# Tuning a minibinder against a Cytophagales N-acetyltransferase

The target is a GCN5-related N-acetyltransferase from Cytophagales, possibly one domain of a larger protein. Enzymes of this family typically transfer acetyl groups from acetyl-CoA to amines.

Target sequence: MKIEQVPLDLVWQIRHEVMWPNHPVDFVKVAEDLDGTHWGLMVGDECVSVISVFENGSEAQFRKFATLEKEQGKGYGSELLAFVLERLRQKGTKRIWCNARAEKTGFYRRFGMVETAHVFEKEGIAYVVMEIIH

Starting binder, 63 residues: VSFDLDEVRREYPRPGELEDFVAGLTRDELAELYWLAMAEGTPRDREVIGEAIRRAASEADDN

The target's site includes a helix-and-loop stretch from M19 to A31, residues F62 to F65 and C98 to R101, and nearby K104, Y108, K122, E123 and Y127. The binder faces it with helix 3, helix 4 and a C-terminal tail.

All structures here are models, and each gain, loss or tie in binding comes from calculation rather than experiment. Every mutant makes one substitution in the binder and is compared with the best design so far.

## 1. Mutant A57V

Predicted affinity decreases with A57V, in helix 4. The original alanine rests against the target's W20 and F27, whereas the valine mutant cannot be placed reliably on the target. A branched side chain may be too wide for the space beside these rings. A57 stays.

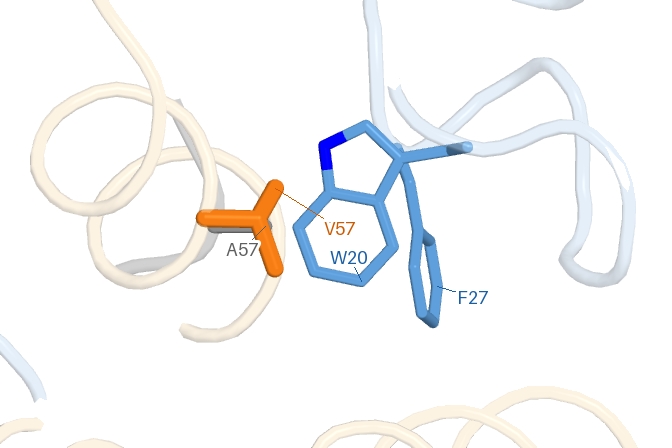
A57V beside target W20 and F27, with the old side chain in gray, the new one in orange and the target's residues in blue. Throughout, dashed lines are the polar contacts of just the one model drawn; the description keeps to bonds found in a majority of the models.

## 2. Mutant A57K

A57K, at the same position, ranks far lower than the starting design. The binding mode again becomes uncertain. Lysine brings both length and charge to the target's aromatic W20 and F27, and together with the valine result this suggests room for only a small side chain.

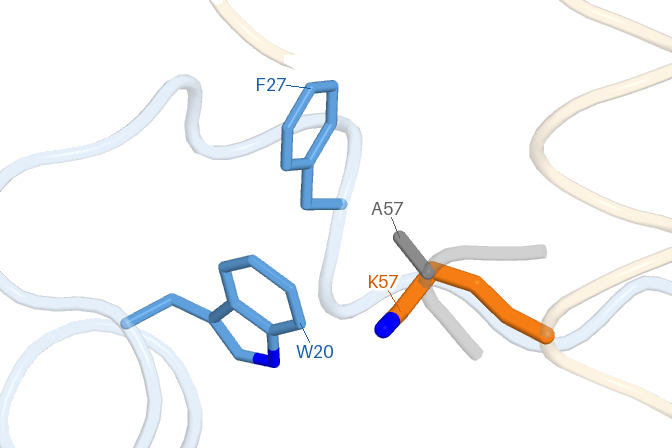
A57K laid onto the earlier design's pose, with target W20 and F27.

## 3. Mutant W35L

With W35L, in helix 3, predicted affinity increases greatly. Tryptophan lies against the target's P24, while leucine only grazes it, so the contacts do not explain the gain. Perhaps the smaller, helix-friendly residue lets the binder settle more comfortably. This mutant becomes the best design so far, and L35 is carried forward.

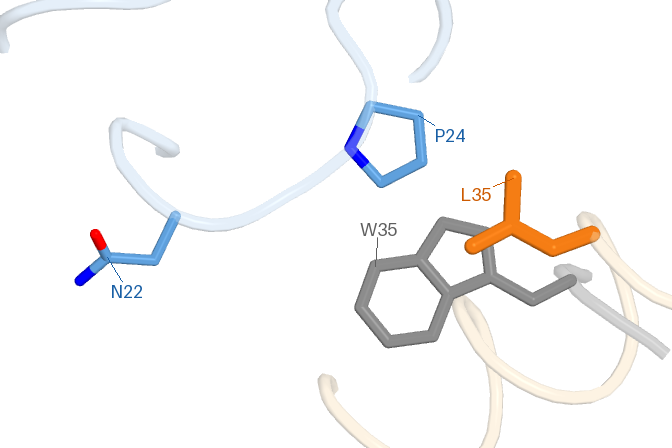
W35L near target N22 and P24.

## 4. Mutant S58W

S58W, in helix 4, is computed to be strongly unfavorable. Serine's backbone hydrogen bonds to the target's R63 and K64, and with tryptophan no dependable complex emerges. Those bonds need a close approach, which a large indole ring probably obstructs.

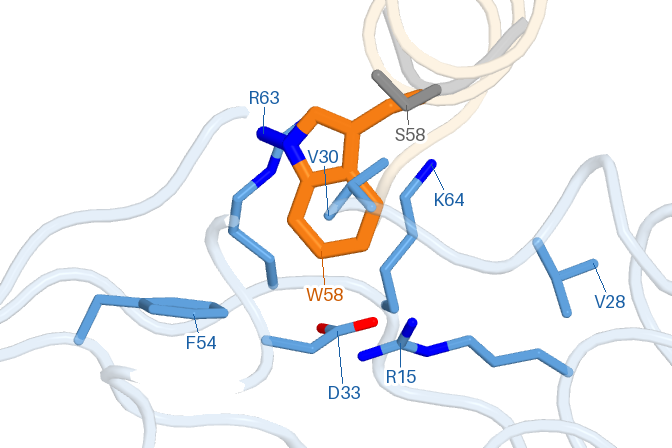
S58W among target residues including V30, F54, R63 and K64.

## 5. Mutant N63D

Changing the binder's last residue, N63D, gives a design that is far inferior by the score. Asparagine hydrogen bonds to the backbone of target F62, K64, F65 and N99, while its own backbone bonds to N99 and Y108. The mutant's placement is unreliable. Aspartate has nearly the same shape but cannot donate side-chain hydrogen bonds, and it adds a charge beside the terminal carboxylate. Either could upset this network.

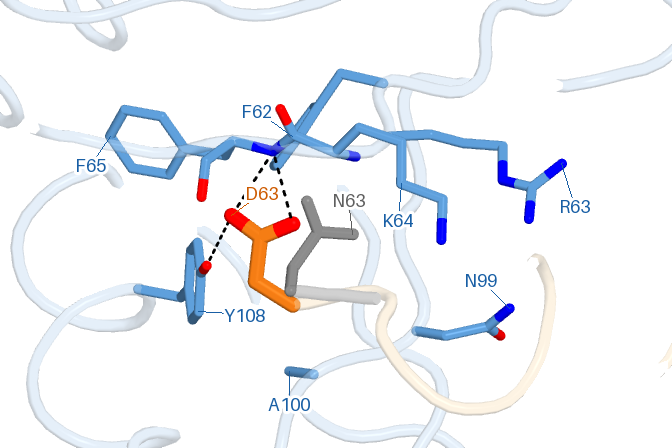
N63D with target residues including F62, K64, F65, N99 and Y108.

## 6. Mutant I53L

I53L, in helix 4, sharply decreases predicted affinity. Isoleucine leans on the target's F27, but leucine leaves the complex poorly defined. Since the two are isomers of similar hydrophobicity, the position of the branch seems to matter for the fit.

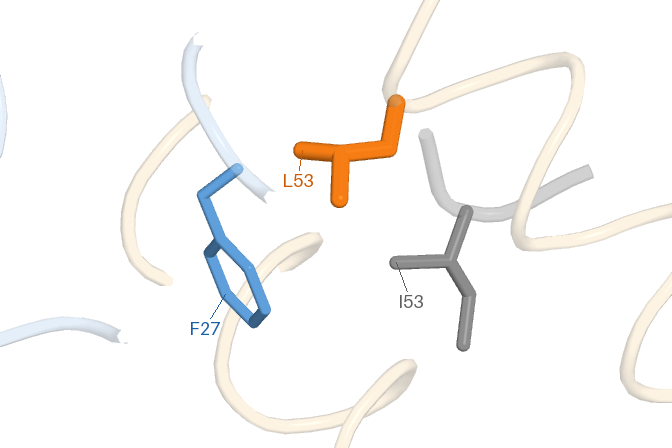
I53L next to target F27.

## 7. Mutant D28A

The helix 3 substitution D28A ranks much lower. Aspartate hydrogen bonds to the target's H23, whereas alanine has no polar side-chain atoms and hardly reaches the ring. The lost bond is the likely cost, suggesting that H23 needs a polar partner here.

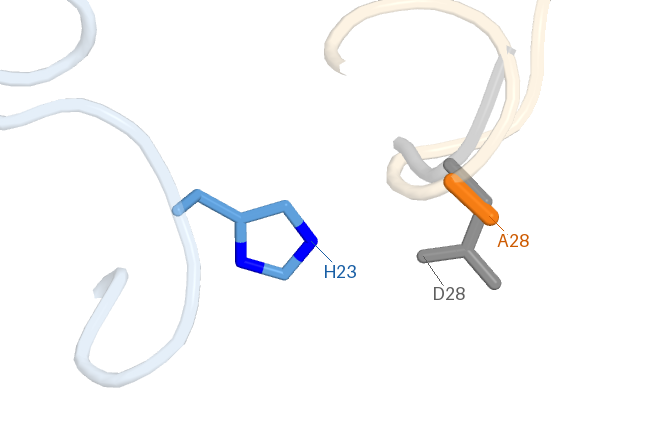
D28A next to target H23.

## 8. Mutant E59M

For E59M, in helix 4, the computed effect is strongly unfavorable. Glutamate pairs with the target's R63 in the starting model and with K122 in the best design so far. Methionine still touches K122 but cannot form that salt bridge, and binder A60 also loses contact with target W20. Nonpolar contact appears to be a poor replacement for the charge pair.

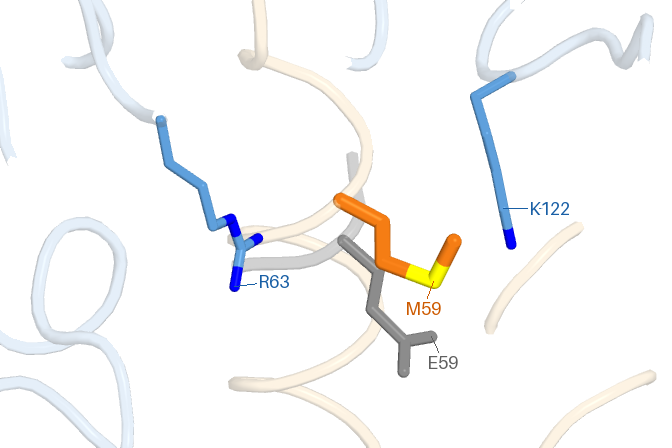
E59M with target R63 and K122.

## 9. Mutant R27S

Predicted affinity decreases steeply with R27S, in helix 3. Arginine lies along the target's W20 and H23, hydrogen bonds to the M19 backbone and forms a salt bridge with E123. The serine mutant has no trustworthy placement, plausibly because a short, neutral side chain cannot span these partners.

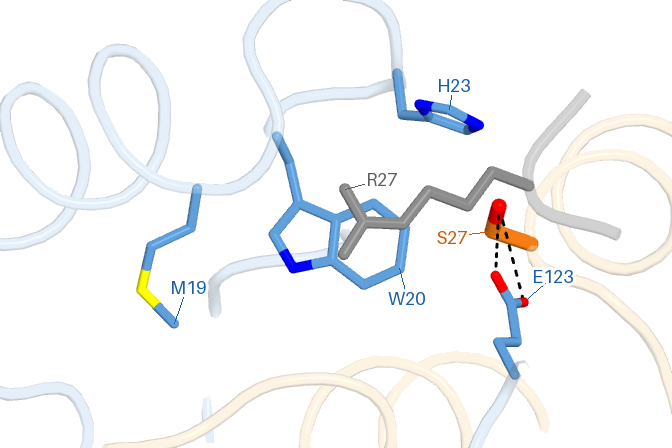
R27S with target M19, W20, H23 and E123.

## 10. Mutant D61R

D61R, in the tail, is far inferior by the score. Aspartate touches the target's M19 and forms a salt bridge with R101. Arginine gives up that bridge, keeps the backbone bond to target K64, hydrogen bonds to the M19 backbone and contacts W20.

Binder L35, D62 and N63 also gain contacts with target P24, Y127 and R101, respectively. These additions evidently fail to compensate, probably because a positive charge now sits where R101 had an acidic partner.

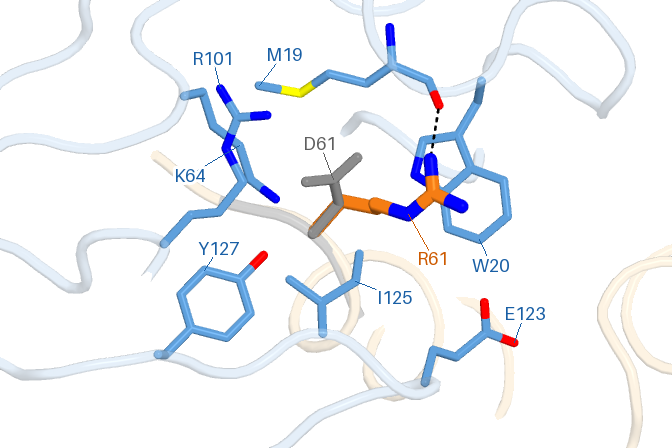
D61R among target residues including M19, W20, K64 and R101.

## 11. Mutant Y34M

Y34M, in helix 3, ranks well below the best design so far. Tyrosine covers the target's P24, D26 and F27 and hydrogen bonds to D26. With methionine, the model settles on no clear binding mode. The flexible chain offers neither a flat ring nor a hydroxyl, and either loss could matter.

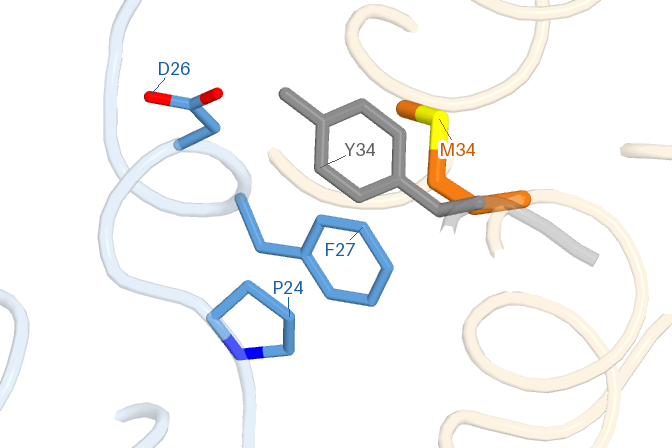
Y34M with target P24, D26 and F27.

## 12. Mutant A31I

Introducing A31I into helix 3 brings a large decrease in predicted affinity. Alanine sits against the target's F27, and the isoleucine mutant cannot be positioned with confidence. As at binder position 57, extra bulk probably crowds a closely fitted spot.

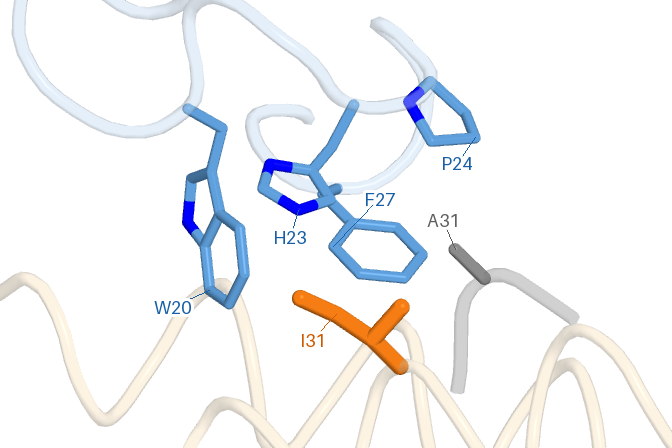
A31I near target W20, H23, P24 and F27.

## 13. Mutant R54H

R54H, in helix 4, is computed to be highly unfavorable. Both arginine and histidine touch the target's D26, so the contacts leave the loss unexplained. Histidine is mostly neutral and may forfeit a general attraction to that acid, although neither model shows a salt bridge there.

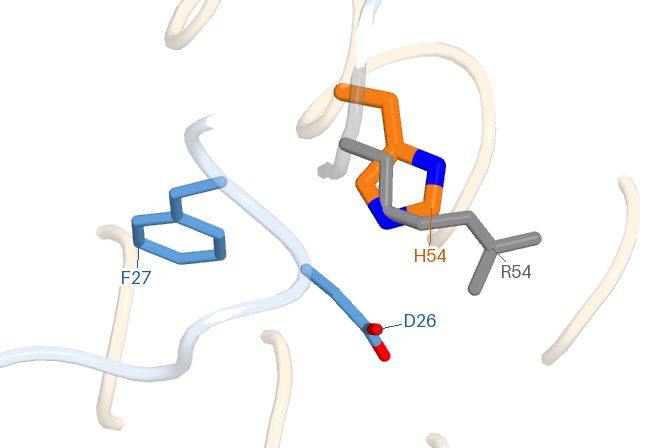
R54H near target D26 and F27.

## 14. Mutant L30I

By the score, L30I in helix 3 is greatly inferior. Leucine meets the target's F27, while isoleucine leaves the binder's position in doubt. This is the reverse of the exchange at binder position 53, so each spot seems to need its own shape. Isoleucine's lower helix propensity may also contribute.

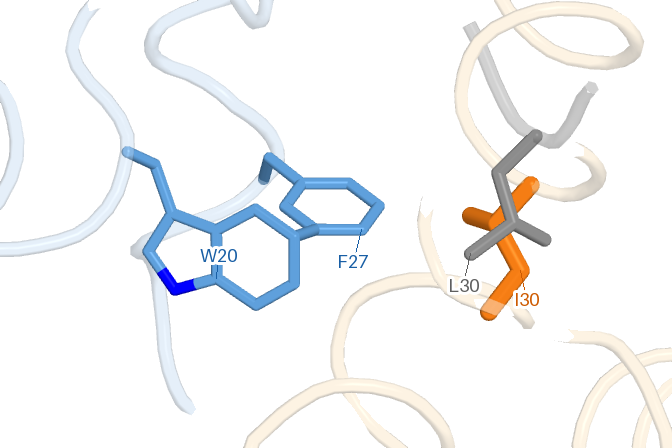
L30I beside target W20 and F27.

## 15. Mutant D62N

The tail substitution D62N ranks far lower. Aspartate forms a salt bridge with the target's R63 and hydrogen bonds to N99 and the K64 backbone, while its own backbone bonds to Y127. The mutant yields no convincing arrangement. Asparagine preserves the size but removes the charge and turns one acceptor into a donor, which suggests that the carboxylate itself is needed.

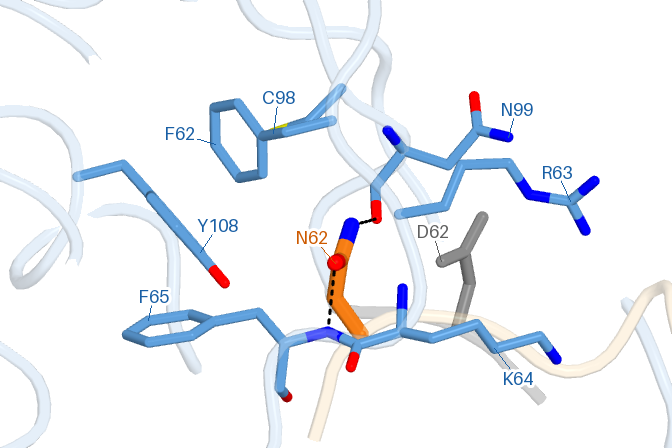
D62N with target residues including R63, K64 and N99.

## 16. Mutant A60R

With A60R, in helix 4, predicted affinity increases substantially. Alanine touches the target's W20 and E123. Arginine keeps both contacts and adds a salt bridge with E123, while binder N63 gains contact with target F65. The new charge pair is the likeliest source of the gain. This mutant becomes the best design so far, carrying both L35 and R60.

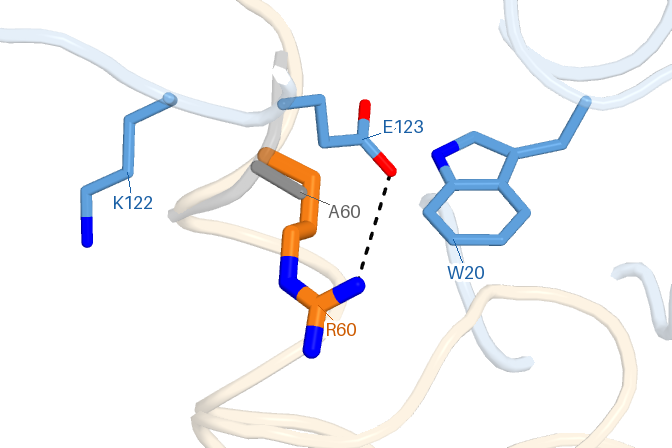
A60R with target W20, K122 and E123.

## 17. Mutant S58A

S58A, in helix 4, leaves predicted affinity about unchanged. Like serine, alanine touches the target's V30 and makes backbone hydrogen bonds to R63 and K64. The hydroxyl thus appears dispensable, and the earlier tryptophan result points to small size as the requirement. With no clear gain, S58 is retained.

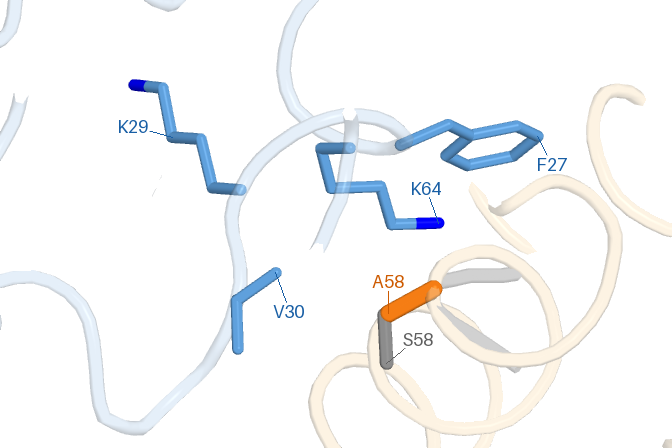
S58A near target F27, K29, V30 and K64.

## 18. Mutant Y34K

The computed effect of Y34K, in helix 3, is strongly unfavorable. Tyrosine contacts the target's P24, D26 and F27, and replacing it again leaves the complex uncertain. Lysine could in principle pair with D26, but like methionine it lacks the ring and hydroxyl that seem to suit this surface. Y34 stays.

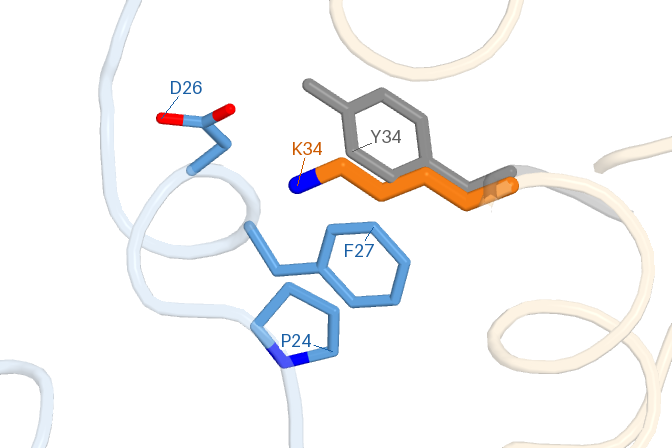
Y34K laid onto the earlier design's pose, with target P24, D26 and F27.

## The resulting design

The best design overall combines W35L and A60R. It ranks far higher than the start and has a confidently modelled interface, though whether it really binds is unknown.

Final sequence: VSFDLDEVRREYPRPGELEDFVAGLTRDELAELYLLAMAEGTPRDREVIGEAIRRAASERDDN

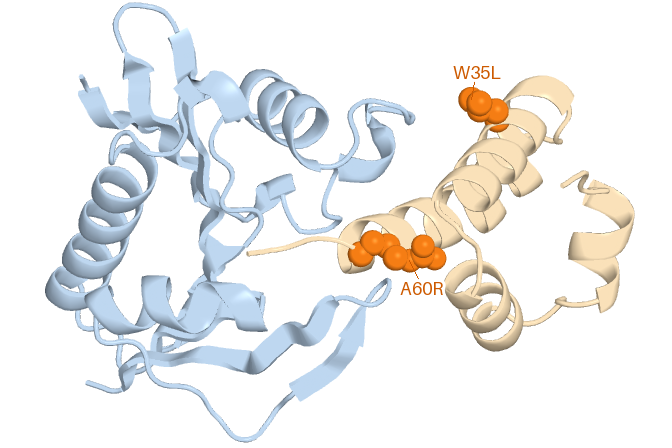
The whole final complex, with the target in pale blue, the binder in pale orange and the side chains that differ from the start as orange spheres.

## What this target wants from a binder

The predictions favor a precise nonpolar fit around the target's F27 and W20. On the binder, that means leucine at 30, isoleucine at 53, alanine at 31 and 57, and tyrosine at 34, which also bonds to target D26. Position 58 needs a small residue, serine or alanine, and leucine is preferred to tryptophan at 35.

They also favor matched charges. Binder R27 and R60 pair with target E123, while binder E59, D61 and D62 meet target K122, R101 and R63, respectively. Binder D28 supplies a hydrogen bond to target H23, and the terminal N63 needs its neutral amide against the target's backbone. Arginine is preferred to histidine at binder position 54, for less clear reasons.

The changes computed to be worth avoiding are added bulk at 31, 57 or 58, swaps between leucine and isoleucine at 30 or 53, loss of the tyrosine at 34, and removal or reversal of a paired charge. Even acid and amide exchanges in the tail are predicted to be costly, and extra contacts alone do not guarantee a better rank.